# Mutating a nanobody against an SMI1/KNR4 family protein

An arginine, with a long flexible stem and a charged tip rich in hydrogen-bond donors, sits on a loop at this binding site. It belongs to the target, an SMI1/KNR4 family protein from Megamonas funiformis, possibly shown here as a single domain. The binder is a nanobody of 117 residues. All structures and binding outcomes here are computational predictions, and none has been measured.

Target sequence: MMLDKELINKLDVILEKDNYNYTVLTKEGIKKIEEKYKIQLPQDYVDFILTYQDKNIKYDYAFVPLERSPLTTEDGYDGLIEHFFKGELEKEIKDMYEIFRDNVIPIASVAGGDLICIGVKDEYKEKIYLWWHENEWDDDPDNIRATLFLIANSFRDFILSFEYHEW

Starting nanobody: QVQLQESGGGLVQPGGSLRLSCAASGSISDILTTGWYRQAPGKQRELVAAILGSGITYYADSVKGRFTISRDNAKNTVYLQMNSLKPEDTAVYYCTAIVKGYSETYWGQGTQVTVSS

A model of the two together, with the target as the first chain:
């Protein structure tokens, strides 16, 4: 397991049991995704999703993003992740492939149909983004950056950025 | 209200260095994130570097290893140290902030950085 002690301690504080029904995601399932789409998923995300599949972020924990998005509240916070994708991860990647290609993949849903994404290629690699579904549907694969709002430099930094926030 | 005042821009030769400063005043306890965007003529603005209240930093890939963002809390000032400057770093640099209670990103007036022989 590649999760460091600081990250584990943070996760113990911010995570709670999630009653969302899910199909189990296995290490083999991740390897098949990486092979099929010719990508390499960041190890901190992989270790997280394999270890904490029955967990989600507590309702009263939120983060301050690197870039403000239309979802960012007047208090400057984002949050309210519905669930992280588990066994359905490959289906979610496939469903968004025409927009995202191999630049970013969706890793969580946000209420209202928006997505948290993790970068896997070039300048996107390892970075965490919000994809706002109400953007104009520009499917130019050379300029998906215009549809993304930067949240954090890595999955680790994303998790470490969560703090108590009374909505 | 929060005010952001940039300084330190100028003309420099390739390979040179500049240090930008962003002094914050007003309701500074409400600042959550401070950062630097840049915009070159004909290009979209780009987040170059940022620092969260927690101390977590971000750098765009184009500047990683050459630029360093830092904060002096005693002076309420954020610095961008820019080393090994290249002509493609030529842009107007804007200090920005995400501020509690304000629905849009705060922007400074901008400071020109020109890297030219």
């Amino acid at each position: 397991m590649m999760l460091d002690k600081e990250l584990i301690n943070k996760l113990d504080v911010i995570l709670e049991k999630d009653n969302y029904n899910y199909t189990v995601l296995t290490k083999e399932g991740i390897k098949k995704i990486e092979e099929k789409y010719k990508i390499q998923l960041p190890q901190d995300y992989v270790d997280f999703i394999l270890t904490y599949q029955d967990k989600n972020i507590k309702y009263d924990y939120a983060f301050v993003p690197l870039e403000r998005s239309p979802l960012t509240t007047e208090d400057g916070y984002d949050g309210l992740i519905e669930h992280f994708f588990k066994g359905e991860l490959e289906k979610e990647i496939k469903d968004m492939y025409e927009i995202f290609r191999d630049n970013v993949i969706p890793i969580a849903s946000v209420a209202g149909g928006d997505l948290i994404c993790i970068g896997v290629k070039d300048e996107y690699k390892e970075k965490i983004y919000l994809w706002w579904h109400e953007n104009e549907w520009d499917d130019d694969p050379d300029n998906i950056r215009a549809t993304l709002f930067l949240i954090a430099n890595s999955f680790r930094d994303f998790i470490l950025s969560f703090e108590y926030h009374e909505w | 209200q929060v005010q952001l005042q940039e300084s330190g821009g100028g003309l420099v030769q390739p390979g040179g260095s500049l240090r930008l400063s962003c002094a914050a005043s007003g309701s500074i306890s409400d600042i959550l994130t401070t950062g630097w965007y840049r915009q070159a003529p004909g290009k979209q603005r780009e987040l170059v570097a940022a620092i969260l209240g927690s101390g977590i930093t971000y750098y765009a890939d184009s500047v990683k290893g050459r630029f360093t963002i830092s904060r002096d809390n005693a002076k309420n000032t954020v610095y961008l140290q820019m080393n090994s400057l290249k002509p493609e770093d030529t842009a107007v640099y804007y200090c920005t902030a995400i501020v509690k209670g304000y629905s849009e990103t705060y922007w400074g007036q901008g400071t020109q950085v020109t890297v030219s022989s």

Numbering runs sequentially along each chain and follows no antibody scheme. That arginine is the target's Arg68, and the binder meets it with CDR3, the third of its binding loops. CDR1 lies against the target's Val64 and Gly76, while CDR2 reaches from Leu66 to a helix bearing Asp157 and Leu160. Each design is compared with the baseline, meaning the best design so far.

## Threonine in place of Ser103

With threonine in place of the binder's Ser103, the design performs about level with the baseline in silico. Ser103, in CDR3, hydrogen-bonds to the target's Arg68 through its backbone, which threonine could also do. The mutant yields no reliable pose, however, so the bond's survival is uncertain. The starting nanobody remains the baseline.

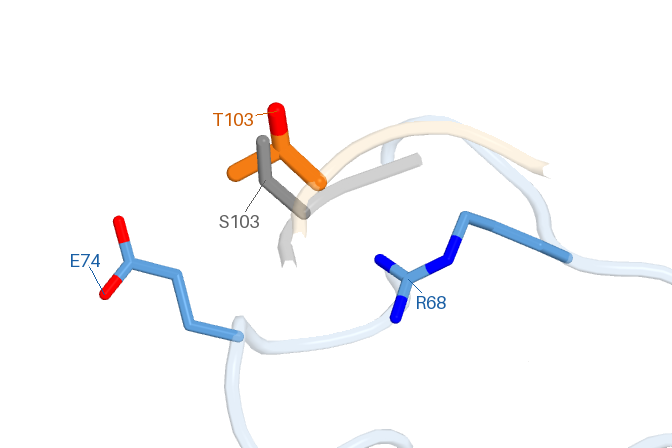
Threonine in place of Ser103 near Arg68 and Glu74, with the old side chain gray, the new one orange and target residues blue. In every panel, a dashed line is a polar contact in that particular model; the text counts only contacts that most of the models share.

## Glutamate in place of Tyr102

Glutamate in place of the neighboring Tyr102 underperforms in silico. This binder residue also bonds to the target's Arg68 through its backbone, so that contact alone does not explain the loss, and the mutant's placement is uncertain. The new negative charge may be unwelcome near the target's Glu74. Tyrosine stays.

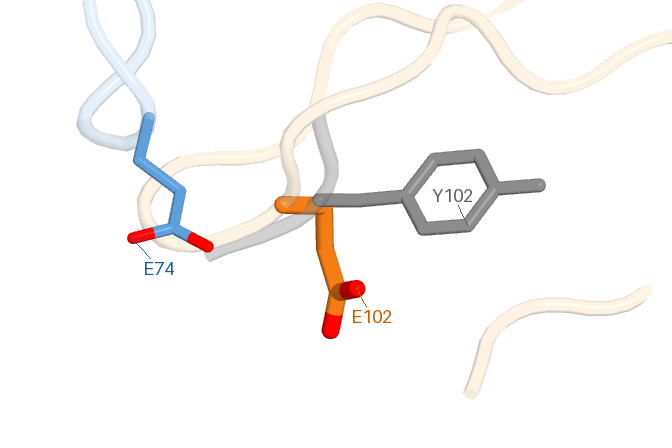
Glutamate in place of Tyr102, with the target's Glu74.

## Serine in place of Ile98

A design with serine in place of CDR3's Ile98 also underperforms the baseline. Isoleucine rests against the target's Arg68, whose hydrocarbon stem can partner a nonpolar side chain. Serine is short and polar, and probably gives up that packing, though no dependable pose shows it. The mutation is dropped.

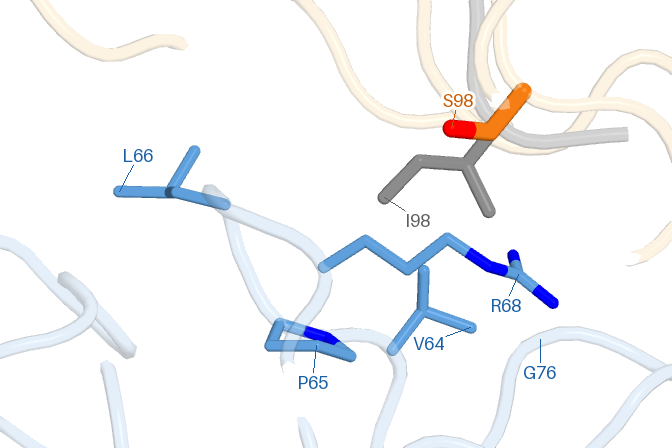
Serine in place of Ile98, with the target's Val64, Pro65, Leu66, Arg68 and Gly76.

## Phenylalanine in place of Leu32

Putting phenylalanine in place of Leu32, in CDR1, gives a design that underperforms in silico. Leucine nestles against the target's Val64 and Gly76. Because glycine has no side chain, a neighbor can come close to its backbone, and a rigid ring may fit that spot less well. The mutant's pose is unresolved, and leucine is retained.

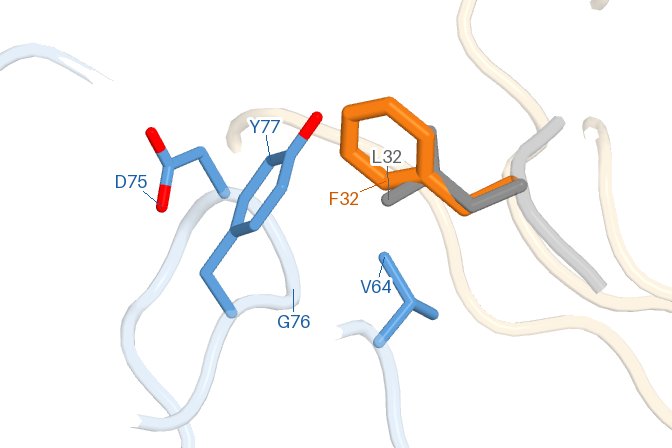
Phenylalanine in place of Leu32, with the target's Val64, Asp75, Gly76 and Tyr77.

## Threonine in place of Tyr59

Threonine in place of the binder's Tyr59 outperforms the baseline in silico. This CDR2 tyrosine only grazes the target's Asn153, and threonine makes no lasting target contact. Elsewhere, the binder's Thr33 gains a hydrogen bond to the backbone of the target's Pro65. The benefit therefore looks indirect, perhaps a small change in how the nanobody sits. This design becomes the baseline.

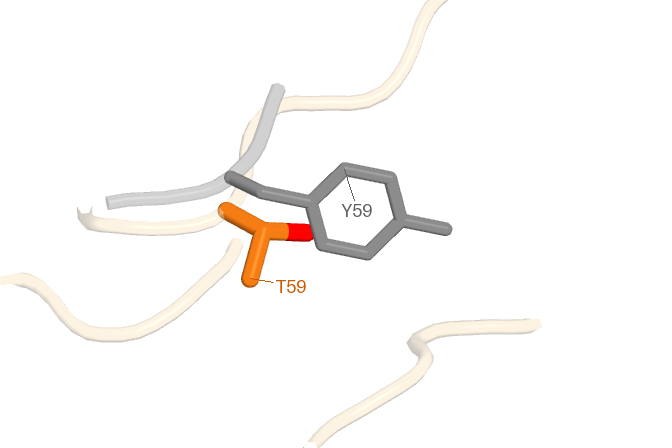
Threonine in place of Tyr59, with no target residue near enough to be drawn.

## Threonine in place of Ser103, alongside Thr59

On the new baseline, threonine in place of Ser103 makes essentially no difference in silico. This time the model shows the backbone hydrogen bond to the target's Arg68 intact. A contact made by the main chain can plausibly tolerate an extra methyl group on the side chain. With nothing gained, serine stays.

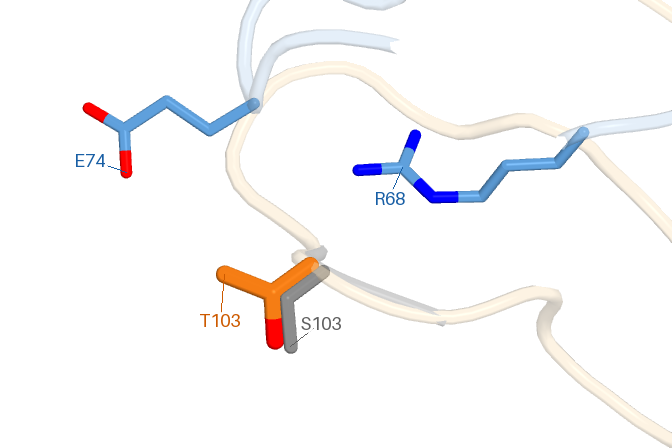
Threonine in place of Ser103, with the target's Arg68 and Glu74.

## Isoleucine in place of Leu32

Isoleucine in place of the binder's Leu32 underperforms by a wide margin. No trustworthy pose emerges to compare with leucine's packing on the target's Val64 and Gly76. The two residues are isomers, but isoleucine branches right beside the backbone, so shape is the likely problem. The baseline stands.

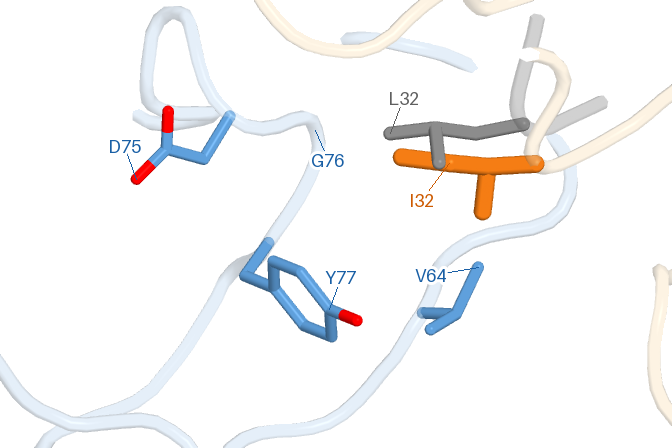
Isoleucine in place of Leu32, with the target's Val64, Asp75, Gly76 and Tyr77.

## Aspartate in place of Tyr58

With aspartate in place of Tyr58, in CDR2, the design greatly underperforms in silico. The tyrosine lies against the target's Leu66, Lys127, Leu150 and Asn153. Aspartate might in principle pair with the lysine, but it is short and offers the leucines little nonpolar surface. The mutant cannot be placed with confidence and is set aside.

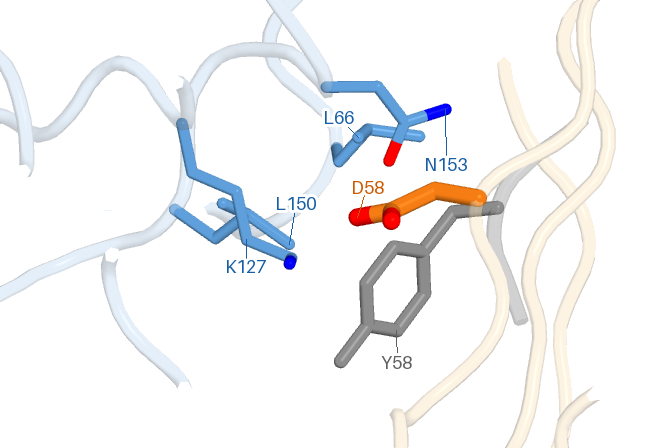
Aspartate in place of Tyr58, overlaid on the earlier design's pose, with the target's Leu66, Lys127, Leu150 and Asn153.

## Valine in place of Leu32

Valine in place of the binder's Leu32 badly underperforms the baseline and leaves the pose undetermined. It branches early like isoleucine, and has less reach toward the target's Val64 and Gly76. Phenylalanine, isoleucine and valine are all hydrophobic, so their losses suggest that this spot selects for leucine's particular shape. Leucine is kept.

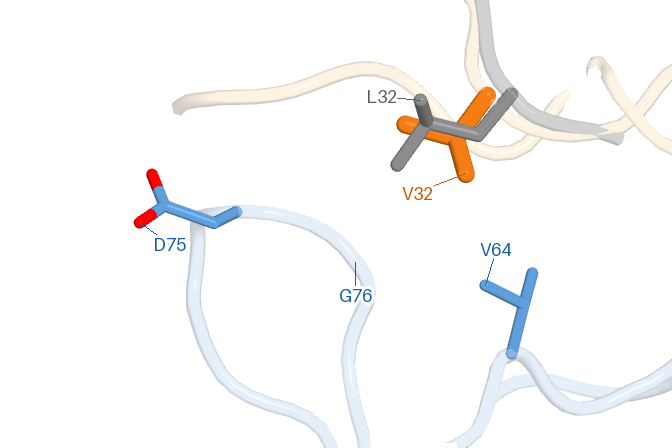
Valine in place of Leu32, with the target's Val64, Asp75 and Gly76.

## Leucine in place of Tyr58

The design carrying leucine in place of the binder's Tyr58 heavily underperforms in silico. Leucine should suit the target's Leu66 and Leu150 chemically, yet no credible pose results. It lacks tyrosine's flat face and hydroxyl, so a nonpolar side chain alone appears insufficient. The baseline is unchanged.

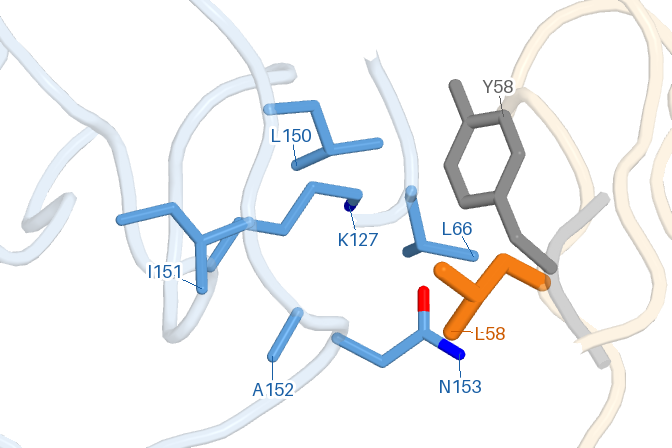
Leucine in place of Tyr58, overlaid on the earlier design's pose, with the target's Leu66, Lys127, Leu150, Ile151, Ala152 and Asn153.

## Phenylalanine in place of Leu52

Phenylalanine in place of CDR2's Leu52 underperforms the baseline. Here leucine packs against the target's Val64 and Leu66. The mutant adopts another pose, with its ring against the target's Tyr59, Leu80, Glu82 and Ala111. The larger side chain may be hard to accommodate in the original arrangement, and the new contacts evidently fail to compensate. The mutation is not carried forward.

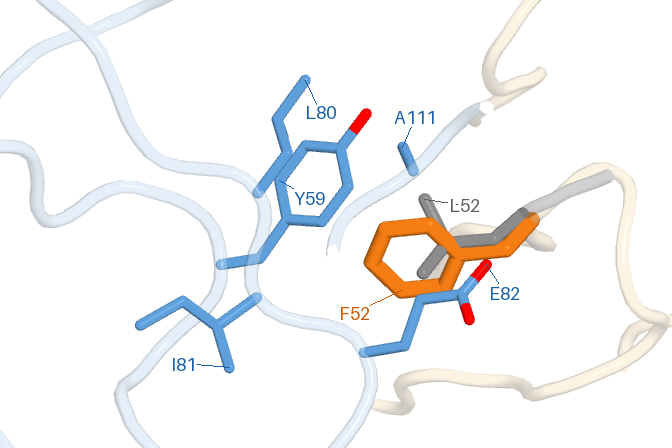
Phenylalanine in place of Leu52, with the old binder overlaid on the new pose and the target's Tyr59, Leu80, Ile81, Glu82 and Ala111.

## Valine in place of Tyr58

When valine stands in place of the binder's Tyr58, the design underperforms severely in silico, again without a reliable pose. Valine is probably too small to span the target's Leu66, Lys127, Leu150 and Asn153. Charged and aliphatic replacements fare alike, which points to the size and flatness of the ring. Tyrosine remains.

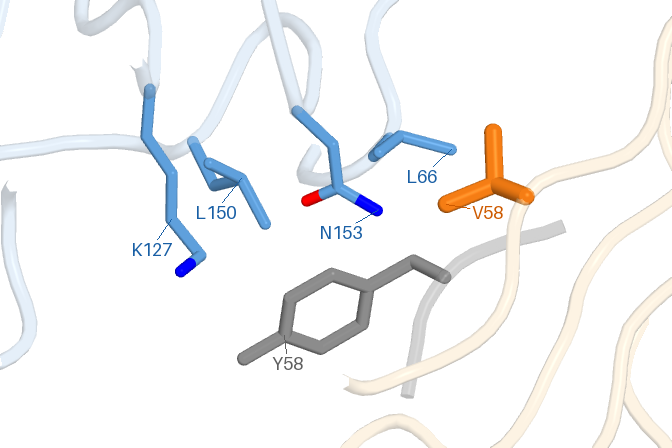
Valine in place of Tyr58, with the target's Leu66, Lys127, Leu150 and Asn153.

## Serine in place of Thr33

Serine in place of Thr33, in CDR1, outperforms the baseline in silico by a large margin. Threonine's hydrogen bond to the backbone of the target's Pro65 disappears, and serine merely brushes Val64. The binder also loses Leu47's packing on Glu67 and Thr57's backbone bond to Asn153.

In exchange, the binder's Leu32 gains contact with the target's Tyr77, and its Ile56 settles against Leu160 and Ser161 on the helix. Removing a methyl group may let the nanobody seat itself better, with packing that outweighs the lost bonds. Ser33 joins Thr59 in the new baseline.

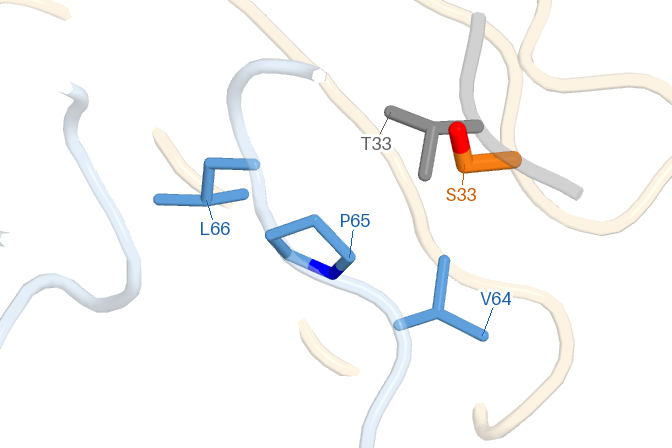
Serine in place of Thr33, with the target's Val64, Pro65 and Leu66.

## Tyrosine in place of Lys100

Tyrosine in place of CDR3's Lys100 sharply underperforms the new baseline. Lysine lies against the target's Asp75, next to Glu74. Although the contact is packing and not a salt bridge, a flexible, positive side chain plausibly suits this acidic loop better than a neutral ring. The mutant has no convincing pose, and lysine is retained.

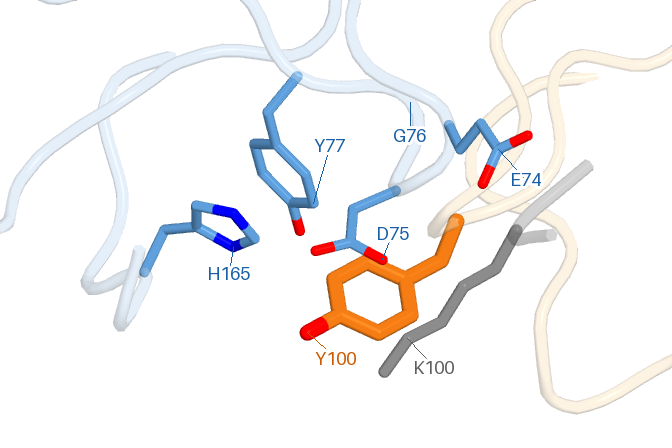
Tyrosine in place of Lys100, overlaid on the earlier design's pose, with the target's Glu74, Asp75, Gly76, Tyr77 and His165.

## Arginine in place of Ser33

With arginine in place of the binder's Ser33, the design underperforms in silico. Where serine only skims the target's Val64, arginine packs against Leu66 and hydrogen-bonds to its backbone. The binder's Ile56 also gains contact with Asp157. These additions do not explain the loss, but both threonine and arginine trail serine, suggesting that smallness matters more here than a direct bond. Serine stays.

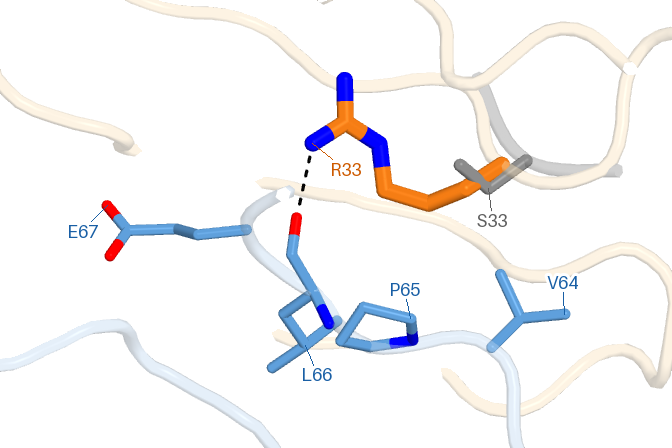
Arginine in place of Ser33, with the target's Val64, Pro65, Leu66 and Glu67.

## The resulting nanobody

The best design carries threonine in place of Tyr59 and serine in place of Thr33. It far outperforms the starting nanobody in silico, and its interface is predicted with confidence.

Final sequence: QVQLQESGGGLVQPGGSLRLSCAASGSISDILSTGWYRQAPGKQRELVAAILGSGITYTADSVKGRFTISRDNAKNTVYLQMNSLKPEDTAVYYCTAIVKGYSETYWGQGTQVTVSS

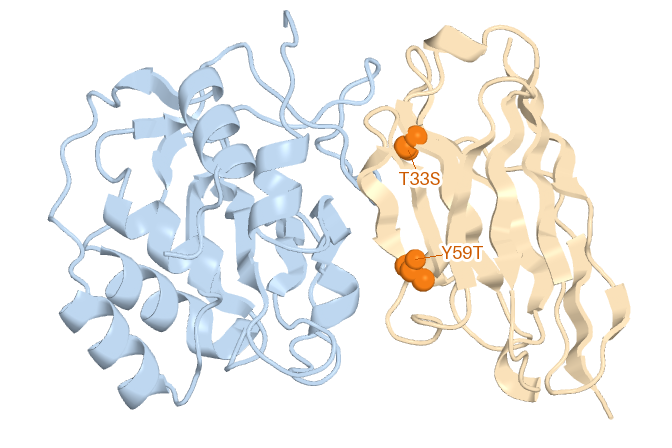
The final complex, with the target pale blue, the binder pale orange and the side chains that differ from the start as orange spheres.

## What this target wants from a binder

The predictions favor shape-matched packing around the target's loop from Val64 to Arg68. The binder's Leu32 covers Val64, Gly76 and Tyr77, and its Ile98 lies against Val64, Pro65, Arg68 and Gly76. Its Tyr58 spreads an aromatic ring across Leu66, Leu150 and Asn153. The binder's Leu47 on Leu66 and Ile56 on the helix add packing, though neither is tested by mutation.

Polar contacts complete the modelled interface. CDR3 uses the backbone of Gly101 to bond to the target's Glu74, and those of Tyr102 and Ser103 to bond to Arg68. The binder's Lys100 sits by Asp75, and its Asp61 forms a salt bridge with Lys127.

On the binder, the predictions favor a small serine at 33 and threonine over tyrosine at 59, and they accept serine or threonine at 103. They disfavor early branching at 32, phenylalanine at 32 or 52, smaller nonaromatic residues at 58, serine at 98, tyrosine at 100 and glutamate at 102. Both predicted gains come from shrinking side chains that then make little or no target contact, apparently letting other residues fit better.